The target is a glutaredoxin-like protein from Saccharomycetaceae.

Target sequence: MIQRVFSRSIHYSRPAQNLNNVRLTLFSKANCGLCTKAKTVLSSVLEEDKYKDKVQLNLIDIDSPNNKEWWDKYCFDIPVLHIENNKSGEISKIFHKMTESEVKDGIHEME

Starting nanobody, numbered sequentially along its chain: EVQLVESGGGLVQPGGSLTLSCAASGSTSSIYVMAWYRQAPGKKRELVAGIDSGGLTIYMDSVKGRFTISRDNAKNSVYLQMNSLRAEDTAVYYCAALKYTDDDFEMYWGQGTLVTVSS

Backbone model:
């Protein structure tokens, strides 16, 4: 019977979904319909129990004075989504338009 | 609808200077960024410089310190001052205007003006 208790302990530690290692950043601006659509998609994905409170979303307004480096990089490309593994530093990017499926696939590739 | 008309291209020797001009007309009040792109034979079109309505600018690394983008809001025009020209600057230069709309983005292009830098 010790084997069953040990197996249950192993089972509880088994599936490390590394979602805590995944960070999302959306680069956007005001008066941008594509940016509003991207925010809606991201909100819908992150409301699902699997992702809720596990995958962090940061929003960056590239027109903000403190964000000139991001304006320089992305002013022609917004909205841009970074999907980052914060242990490896690997970043995947989605430009302009995104679907829930694409976002979920990107998150899983980075976990 | 935005129309863009470029001028100022030509033949110039290495080390020389040119000024490109682009006049915008039509629905210009919602333009977010105006820019110069260039395309050399066999290469992809690349951003050279951009400027927003407030005068914030960006340049590609290879032209920094040599090229200056500016705008005249009263004339709806942008300019590219090109100094210390090099053979690798030879390209067709395109004026571009970018608008973000409710459902998409819109990029408008001029017809291009040829800059040739040759001895």
């Amino acid at each position: 019977m010790i084997q069953r208790v040990f197996s249950r302990s192993i089972h509880y530690s088994r599936p490390a979904q590394n979602l805590n290692n995944v960070r999302l950043t959306l680069f956007s601006k005001a008066n941008c319909g594509l940016c509003t659509k991207a925010k809606t998609v991201l909100s819908s994905v992150l409301e699902e129990d699997k992702y809720k409170d596990k995958v962090q979303l940061n929003l960056i307004d590239i027109d903000s004075p403190n964000n000139k480096e991001w304006w320089d990089k992305y002013c022609f490309d917004i909205p841009v989504l970074h999907i980052e593994n914060n242990k490896s530093g690997e970043i995947s990017k989605i430009f302009h338009k995104m679907t829930e499926s694409e976002v979920k696939d990107g998150i899983h590739e980075m976990e | 609808e935005v129309q863009l008309v470029e001028s100022g291209g030509g033949l110039v020797q290495p080390g020389g200077s040119l000024t490109l001009s682009c006049a915008a007309s039509g629905s210009t009040s919602s333009i977010y960024v105006m820019a110069w792109y260039r395309q050399a034979p066999g290469k992809k079109r690349e951003l050279v410089a951009g400027i927003d309505s407030g005068g914030l600018t960006i340049y590609m690394d290879s032209v920094k310190g040599r090229f200056t983008i500016s705008r005249d809001n009263a004339k709806n025009s942008v300019y590219l001052q090109m100094n210390s020209l090099r053979a690798e600057d030879t390209a067709v230069y395109y004026c571009a205007a970018l608008k973000y709309t409710d459902d998409d983005f819109e990029m408008y292009w001029g017809q291009g003006t040829l800059v040739t830098v040759s001895s």

Every structure here, and every gain, loss or neutral effect, is a computational estimate rather than a measurement.

## Step 1: Position 101

What happens when we change the binder's threonine 101 to glutamine, in the CDR3 loop?

Result: The substitution is predicted to weaken binding. Thr101 forms a backbone-to-backbone hydrogen bond with the target's Gly33. Glutamine could in principle do the same, but the variant cannot be placed reliably on the target, so the cause is unclear. The starting design remains the template, the best design so far.

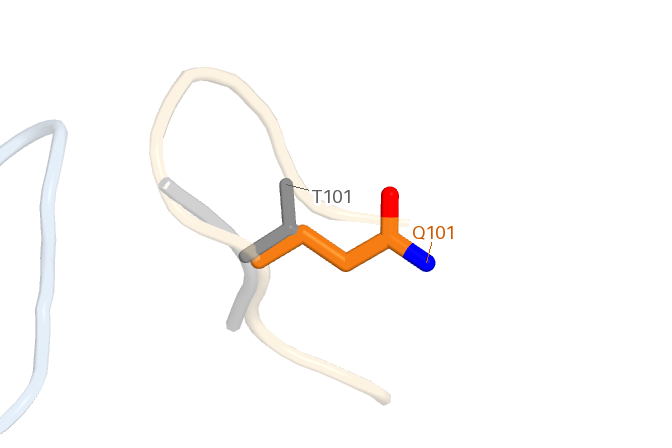
Threonine 101 to glutamine, with the old side chain gray and the new one orange; target residues, blue in close-ups, are too distant to appear here. Each close-up shows one of several predicted models, with close polar atoms joined by dashes; some don't hold up in repeat predictions, and the text doesn't count them.

## Step 2: Position 100

How does tyrosine 100 to tryptophan, next door in CDR3, fare?

Result: This variant is less likely to bind, by the model, and is dropped. Tyr100 rests against the target's Cys32 and Ile78 and hydrogen-bonds to the Ile78 backbone. Tryptophan is bulkier and lacks the hydroxyl, so it may fit poorly, though there is no dependable structure to check.

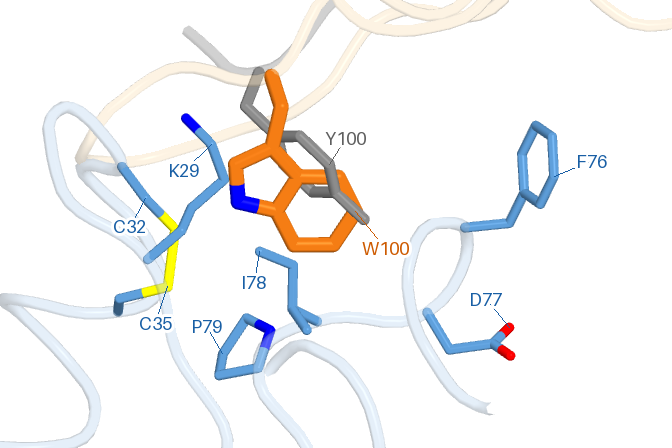
Tyrosine 100 to tryptophan, overlaid on the template's pose near target Cys32, Phe76 and Ile78.

## Step 3: Position 32

What does tyrosine 32 to asparagine do in CDR1?

Result: It is predicted to destabilize the complex, so tyrosine stays. Tyr32 lies against the target's Lys29, Asp63 and Cys75 and hydrogen-bonds to Asp63 and Trp71. The variant's position is uncertain, but asparagine is probably too short to span these partners.

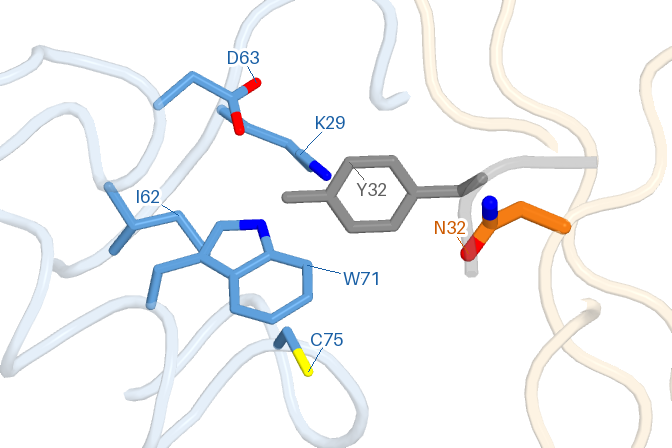
Tyrosine 32 to asparagine, among target Lys29, Asp63, Trp71 and Cys75.

## Step 4: Position 52

What follows from changing aspartate 52 to asparagine in CDR2?

Result: Binding is predicted to strengthen, and this variant becomes the template. Asn52 keeps aspartate's contact with the target's Trp71 and adds a hydrogen bond to its Asp63. The likely benefit is that a neutral amide can donate a hydrogen bond to a carboxylate that aspartate would repel. Elsewhere, binder Met107 meets target Phe76, while binder Tyr32 leaves target Cys75.

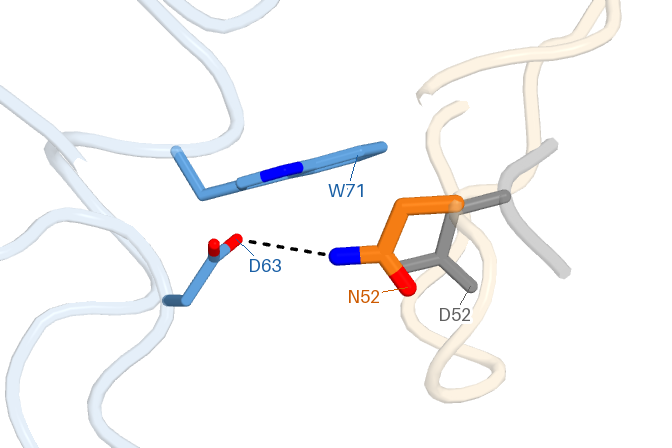
Aspartate 52 to asparagine, beside target Asp63 and Trp71.

## Step 5: Position 33

Does valine 33 to isoleucine in CDR1 make a difference?

Result: The substitution is predicted to stabilize the complex and joins the template. Val33 touches only Phe76 on the target, whereas Ile33 also reaches Trp71 and Cys75. The extra carbon seems to fill hydrophobic space while preserving valine's branched shape.

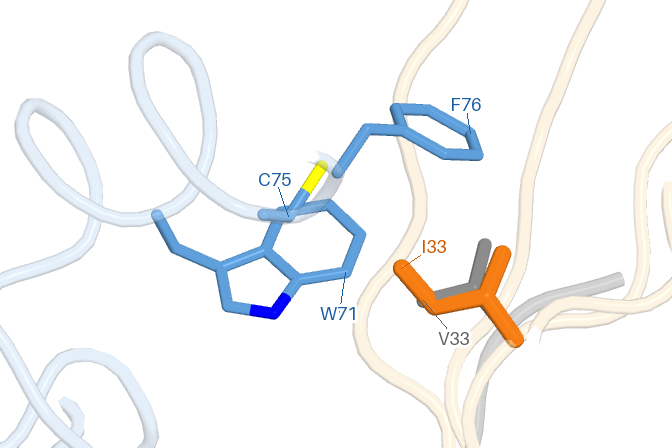
Valine 33 to isoleucine, with target Trp71, Cys75 and Phe76.

## Step 6: Positions 32 and 35

What if CDR1 takes both tyrosine 32 to phenylalanine and alanine 35 to tryptophan?

Result: The pair is predicted to weaken binding greatly and is discarded. No trustworthy bound arrangement emerges. Phenylalanine lacks the hydroxyl for hydrogen bonding to the target's Asp63 and Trp71, and tryptophan may crowd the target's Phe76, which the small Ala35 already touches. Either could be responsible.

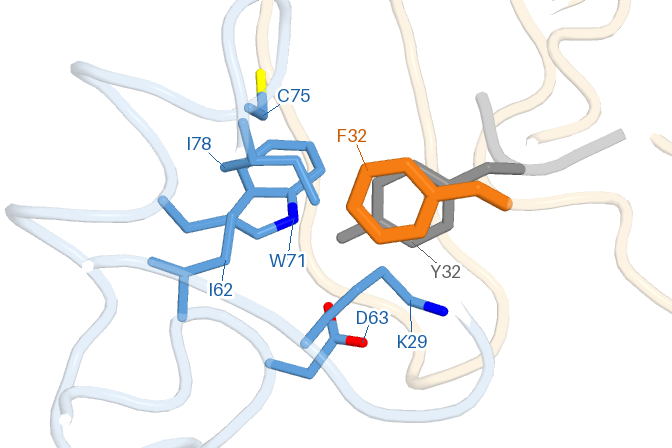
Tyrosine 32 to phenylalanine, near target Lys29, Asp63 and Trp71.

## Step 7: Position 56

How does the complex respond to leucine 56 to tyrosine in CDR2?

Result: Predicted binding is about the same, and the template keeps leucine. Leu56 leans on the target's Asp63 and Trp71. Tyrosine retains both, reaches target Lys68 and hydrogen-bonds to the backbone of target Ser64, yet these extra contacts bring no clear advantage.

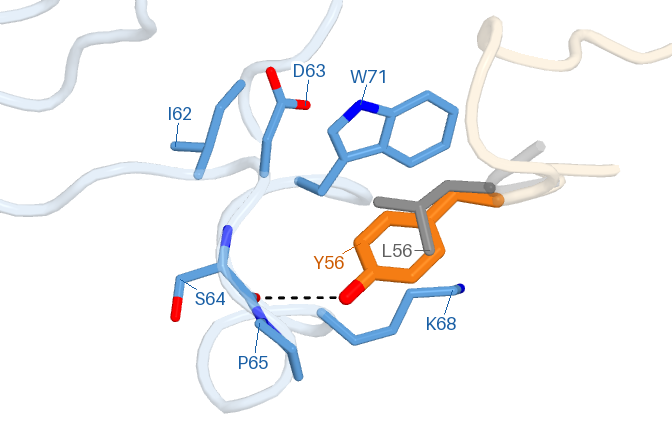
Leucine 56 to tyrosine, with target Asp63, Ser64, Lys68 and Trp71.

## Step 8: Positions 32 and 56

What comes of pairing tyrosine 32 to histidine with leucine 56 to glycine?

Result: By the model, this variant is far less likely to bind, and it is set aside. Its contacts cannot be assigned with confidence. Histidine may fall short of tyrosine's hydrogen bonds to the target's Asp63 and Trp71, while glycine removes a side chain covering those same residues and may loosen CDR2. The two effects cannot be separated.

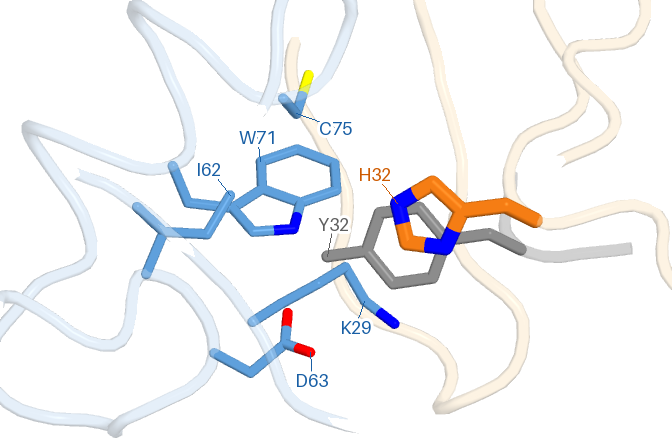
Tyrosine 32 to histidine, beside target Lys29, Asp63 and Trp71.

## Step 9: Positions 56 and 58

How do leucine 56 to valine and isoleucine 58 to tyrosine fare together in CDR2?

Result: They are predicted to destabilize the complex severely, so neither is kept. Val56 still touches the target's Trp71 but trades Asp63 for Lys68. Tyr58, like isoleucine, meets target Trp71 and Asp72. Binder Tyr100 gains a hydrogen bond to the target's Cys75 backbone and loses contact with Cys32. These modest shifts do not explain so large a loss.

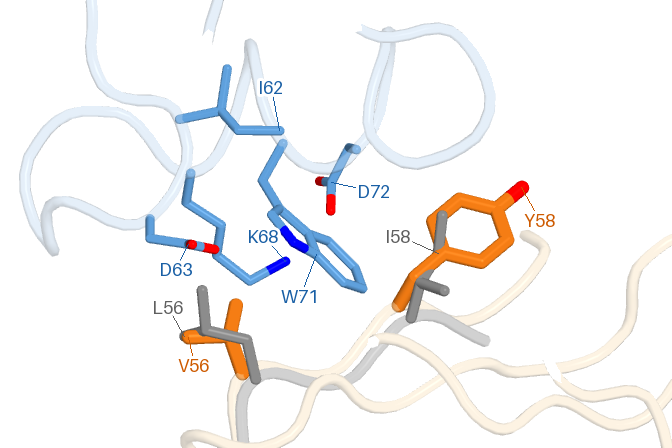
Leucine 56 to valine and isoleucine 58 to tyrosine, around target Lys68, Trp71 and Asp72.

## Step 10: Position 56

What about leucine 56 to asparagine?

Result: The variant is about as likely to bind, by the model, and the template stands. Asn56 stays against the target's Trp71 but gives up Asp63. With leucine, tyrosine and asparagine performing alike, this position appears fairly tolerant of size and polarity.

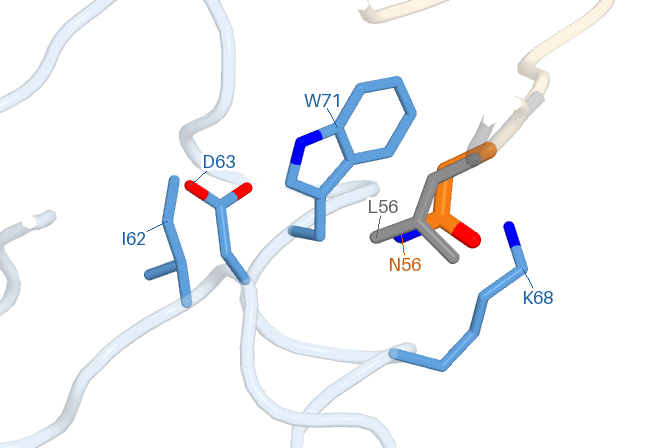
Leucine 56 to asparagine, near target Asp63, Lys68 and Trp71.

## Step 11: Positions 35 and 58

What is the effect of alanine 35 to phenylalanine plus isoleucine 58 to leucine?

Result: Binding is predicted to weaken, and both are dropped. Each position keeps its target partners, Phe76 for Phe35 and Trp71 and Asp72 for Leu58. However, binder Ile33 and Met107 lose Phe76, suggesting that the new ring displaces them. Binder Tyr100 also loses target Cys32, and new CDR3 hydrogen bonds to the target backbone at Gly33, Cys75 and Asp77 do not compensate. Leucine's different branching may contribute to the loss too.

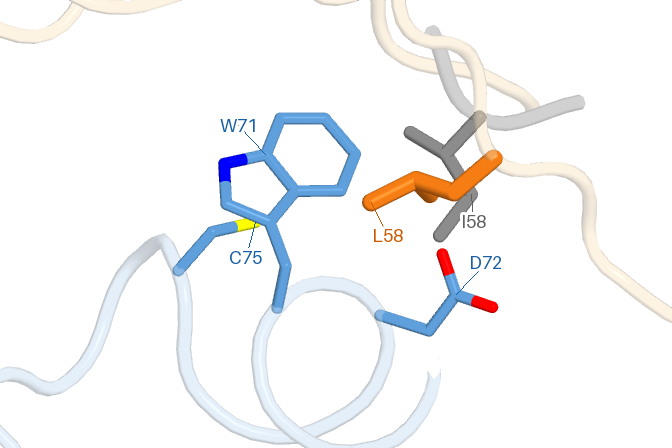
Isoleucine 58 to leucine, with target Trp71, Asp72 and Cys75.

## Step 12: Positions 100 and 105

What happens in CDR3 with tyrosine 100 to histidine and phenylalanine 105 to alanine?

Result: The predicted stability of the complex hardly moves, and the template is retained. His100 preserves contact with the target's Lys29, Cys32 and Ile78 but loses the hydrogen bond to the Ile78 backbone. Phe105 sits against target Leu34 and His96, whereas alanine only grazes Leu34. Binder Thr101 regains its backbone bond to target Gly33, which the template has lost along the way. Either the missing contacts matter little or the changes offset one another.

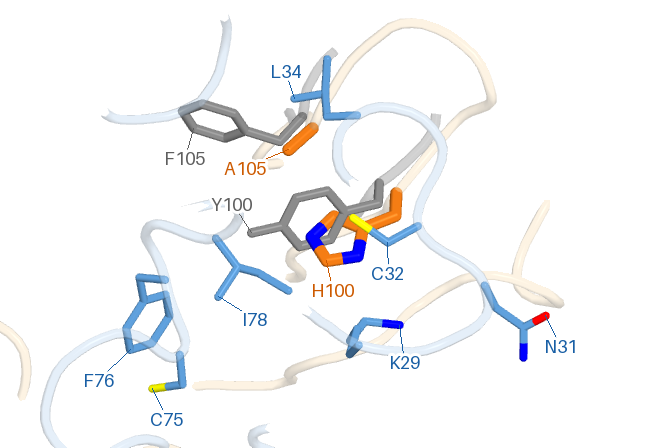
Tyrosine 100 to histidine and phenylalanine 105 to alanine, near target Lys29, Cys32, Leu34 and Ile78.

## Step 13: Position 58

What does isoleucine 58 to tyrosine do on its own?

Result: It is predicted to weaken binding sharply, so isoleucine stays. Both side chains touch the target's Trp71 and Asp72, and binder Tyr100 even adds a hydrogen bond to the target's Cys75 backbone, so the contacts offer no explanation. Perhaps a long, flat ring suits this surface less than a compact aliphatic group. This substitution alone could account for the loss in step 9.

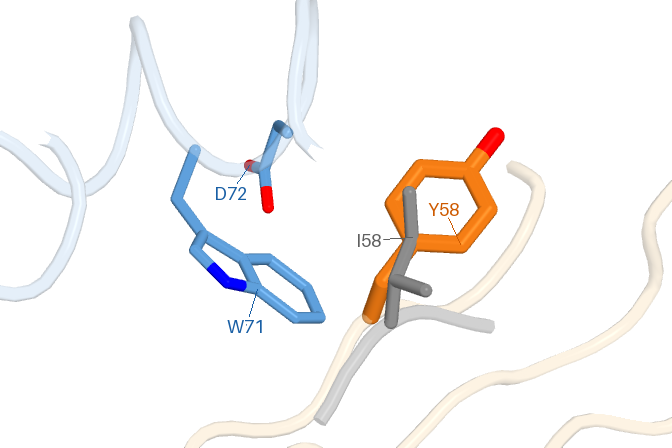
Isoleucine 58 to tyrosine, beside target Trp71 and Asp72.

## Step 14: Position 101

Does changing threonine 101 to serine matter?

Result: Little change in binding is predicted, and threonine remains. In this template Thr101 only brushes the target's Gly33, and serine makes similarly faint contact with Gly33 and Leu34. Given the earlier glutamine result, a small side chain seems to suit this part of CDR3.

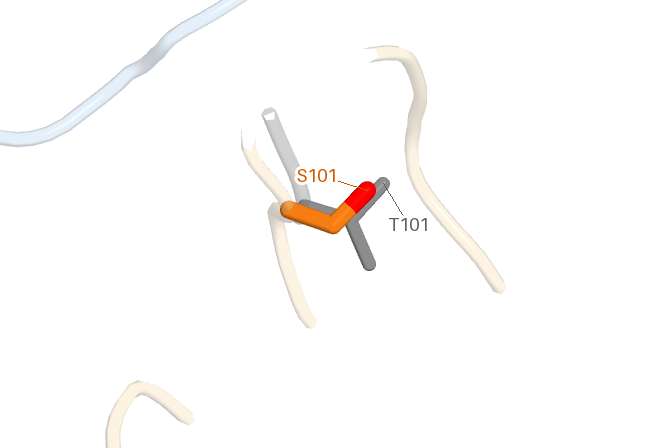
Threonine 101 to serine, with no target residue near enough to draw.

## Step 15: Positions 52 and 100

How does asparagine 52 to phenylalanine combine with tyrosine 100 to arginine?

Result: The model makes this variant much less likely to bind, and it is not adopted. It has no well-defined placement on the target. Phenylalanine cannot reproduce Asn52's hydrogen bond to target Asp63, and arginine would replace a ring with a flexible, positive side chain near target Lys29. Both are plausible causes.

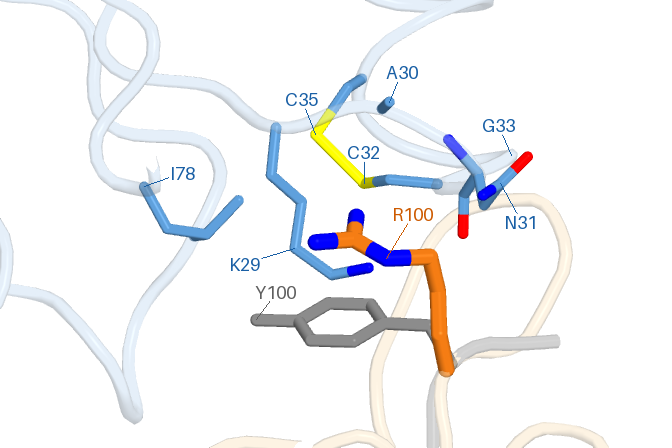
Tyrosine 100 to arginine, overlaid on the template's pose near target Lys29, Cys32 and Ile78.

## Step 16: Positions 53 and 105

What follows from serine 53 to threonine in CDR2 with phenylalanine 105 to isoleucine in CDR3?

Result: Together they are predicted to stabilize the complex, and both enter the template. Neither residue at 53 makes lasting contact with the target. Ile105 keeps the target's Leu34 and His96 and adds Asp77. Binder Tyr100 gains hydrogen bonds to the target backbone at Cys75 and Asp77 while leaving Cys32, and binder Asp104 loses its salt bridge to target Lys97. Isoleucine may let CDR3 settle more snugly, although an indirect contribution from Thr53 is possible.

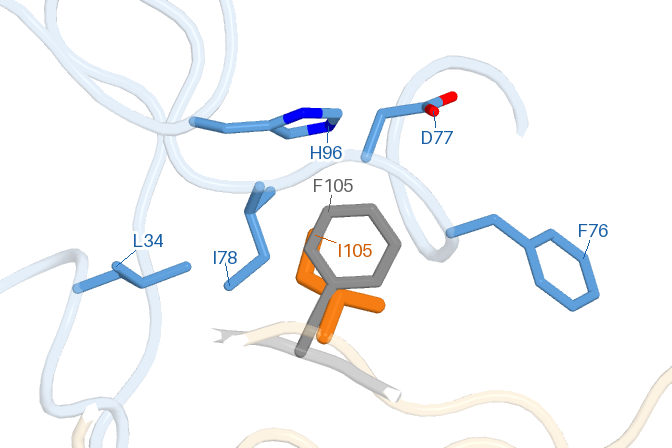
Phenylalanine 105 to isoleucine, among target Leu34, Asp77 and His96.

## Step 17: Position 107

What does methionine 107 to leucine do in CDR3?

Result: Predicted binding is essentially unchanged, and methionine is kept. Met107 touches the target's Phe76, while the shorter leucine makes no persistent contact. That interaction appears dispensable, perhaps because other binder residues already surround the ring.

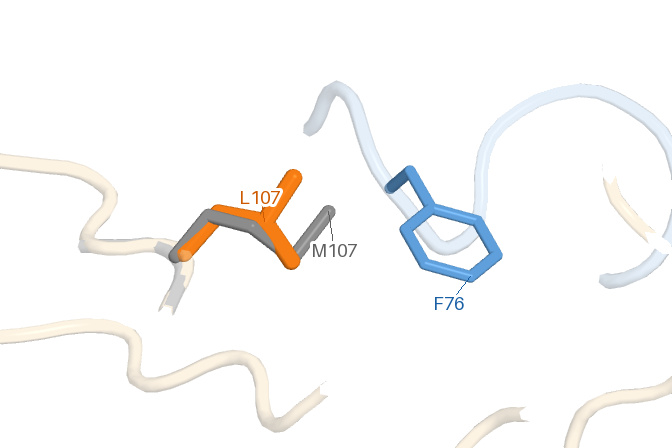
Methionine 107 to leucine, near target Phe76.

## What this target wants

The best design is the template from step 16. It carries valine 33 to isoleucine, aspartate 52 to asparagine, serine 53 to threonine and phenylalanine 105 to isoleucine. By the model, it is far more likely to bind than the start, though confidence in its interface is moderate.

Final sequence: EVQLVESGGGLVQPGGSLTLSCAASGSTSSIYIMAWYRQAPGKKRELVAGINTGGLTIYMDSVKGRFTISRDNAKNSVYLQMNSLRAEDTAVYYCAALKYTDDDIEMYWGQGTLVTVSS

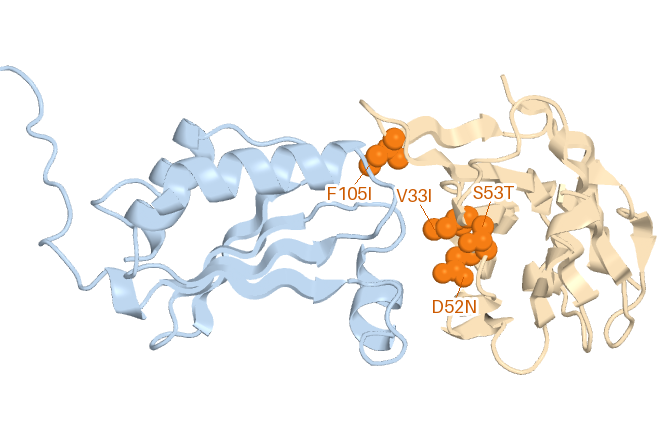
The final complex, with the target pale blue, the binder pale orange and side chains that differ from the start as orange spheres.

The predictions favor aliphatic side chains around the target's Trp71 and Phe76. On the binder, Ile33 bridges both rings, Ile58 covers Trp71, and Leu98 and framework Leu47, neither varied here, flank Phe76. Beside the target's Asp63, the preference is for neutral hydrogen-bond donors, supplied by binder Tyr32 and Asn52.

In CDR3, the favored design has Tyr100 hydrogen-bonding to the target backbone at Cys75, Asp77 and Ile78, and Asp103 forming a salt bridge with target Lys37. Its Ile105, tested only alongside Thr53, lies against target Leu34 and His96. There is some latitude at binder positions 56 and 107, and 101 accepts serine or threonine.

The predictions argue against asparagine at binder position 32, a negative charge at 52, tyrosine at 58, tryptophan at 100 and glutamine at 101. Other replacements for Tyr32, large rings at 35 or 52, glycine at 56 and arginine at 100 also look risky, though they appear only in paired substitutions.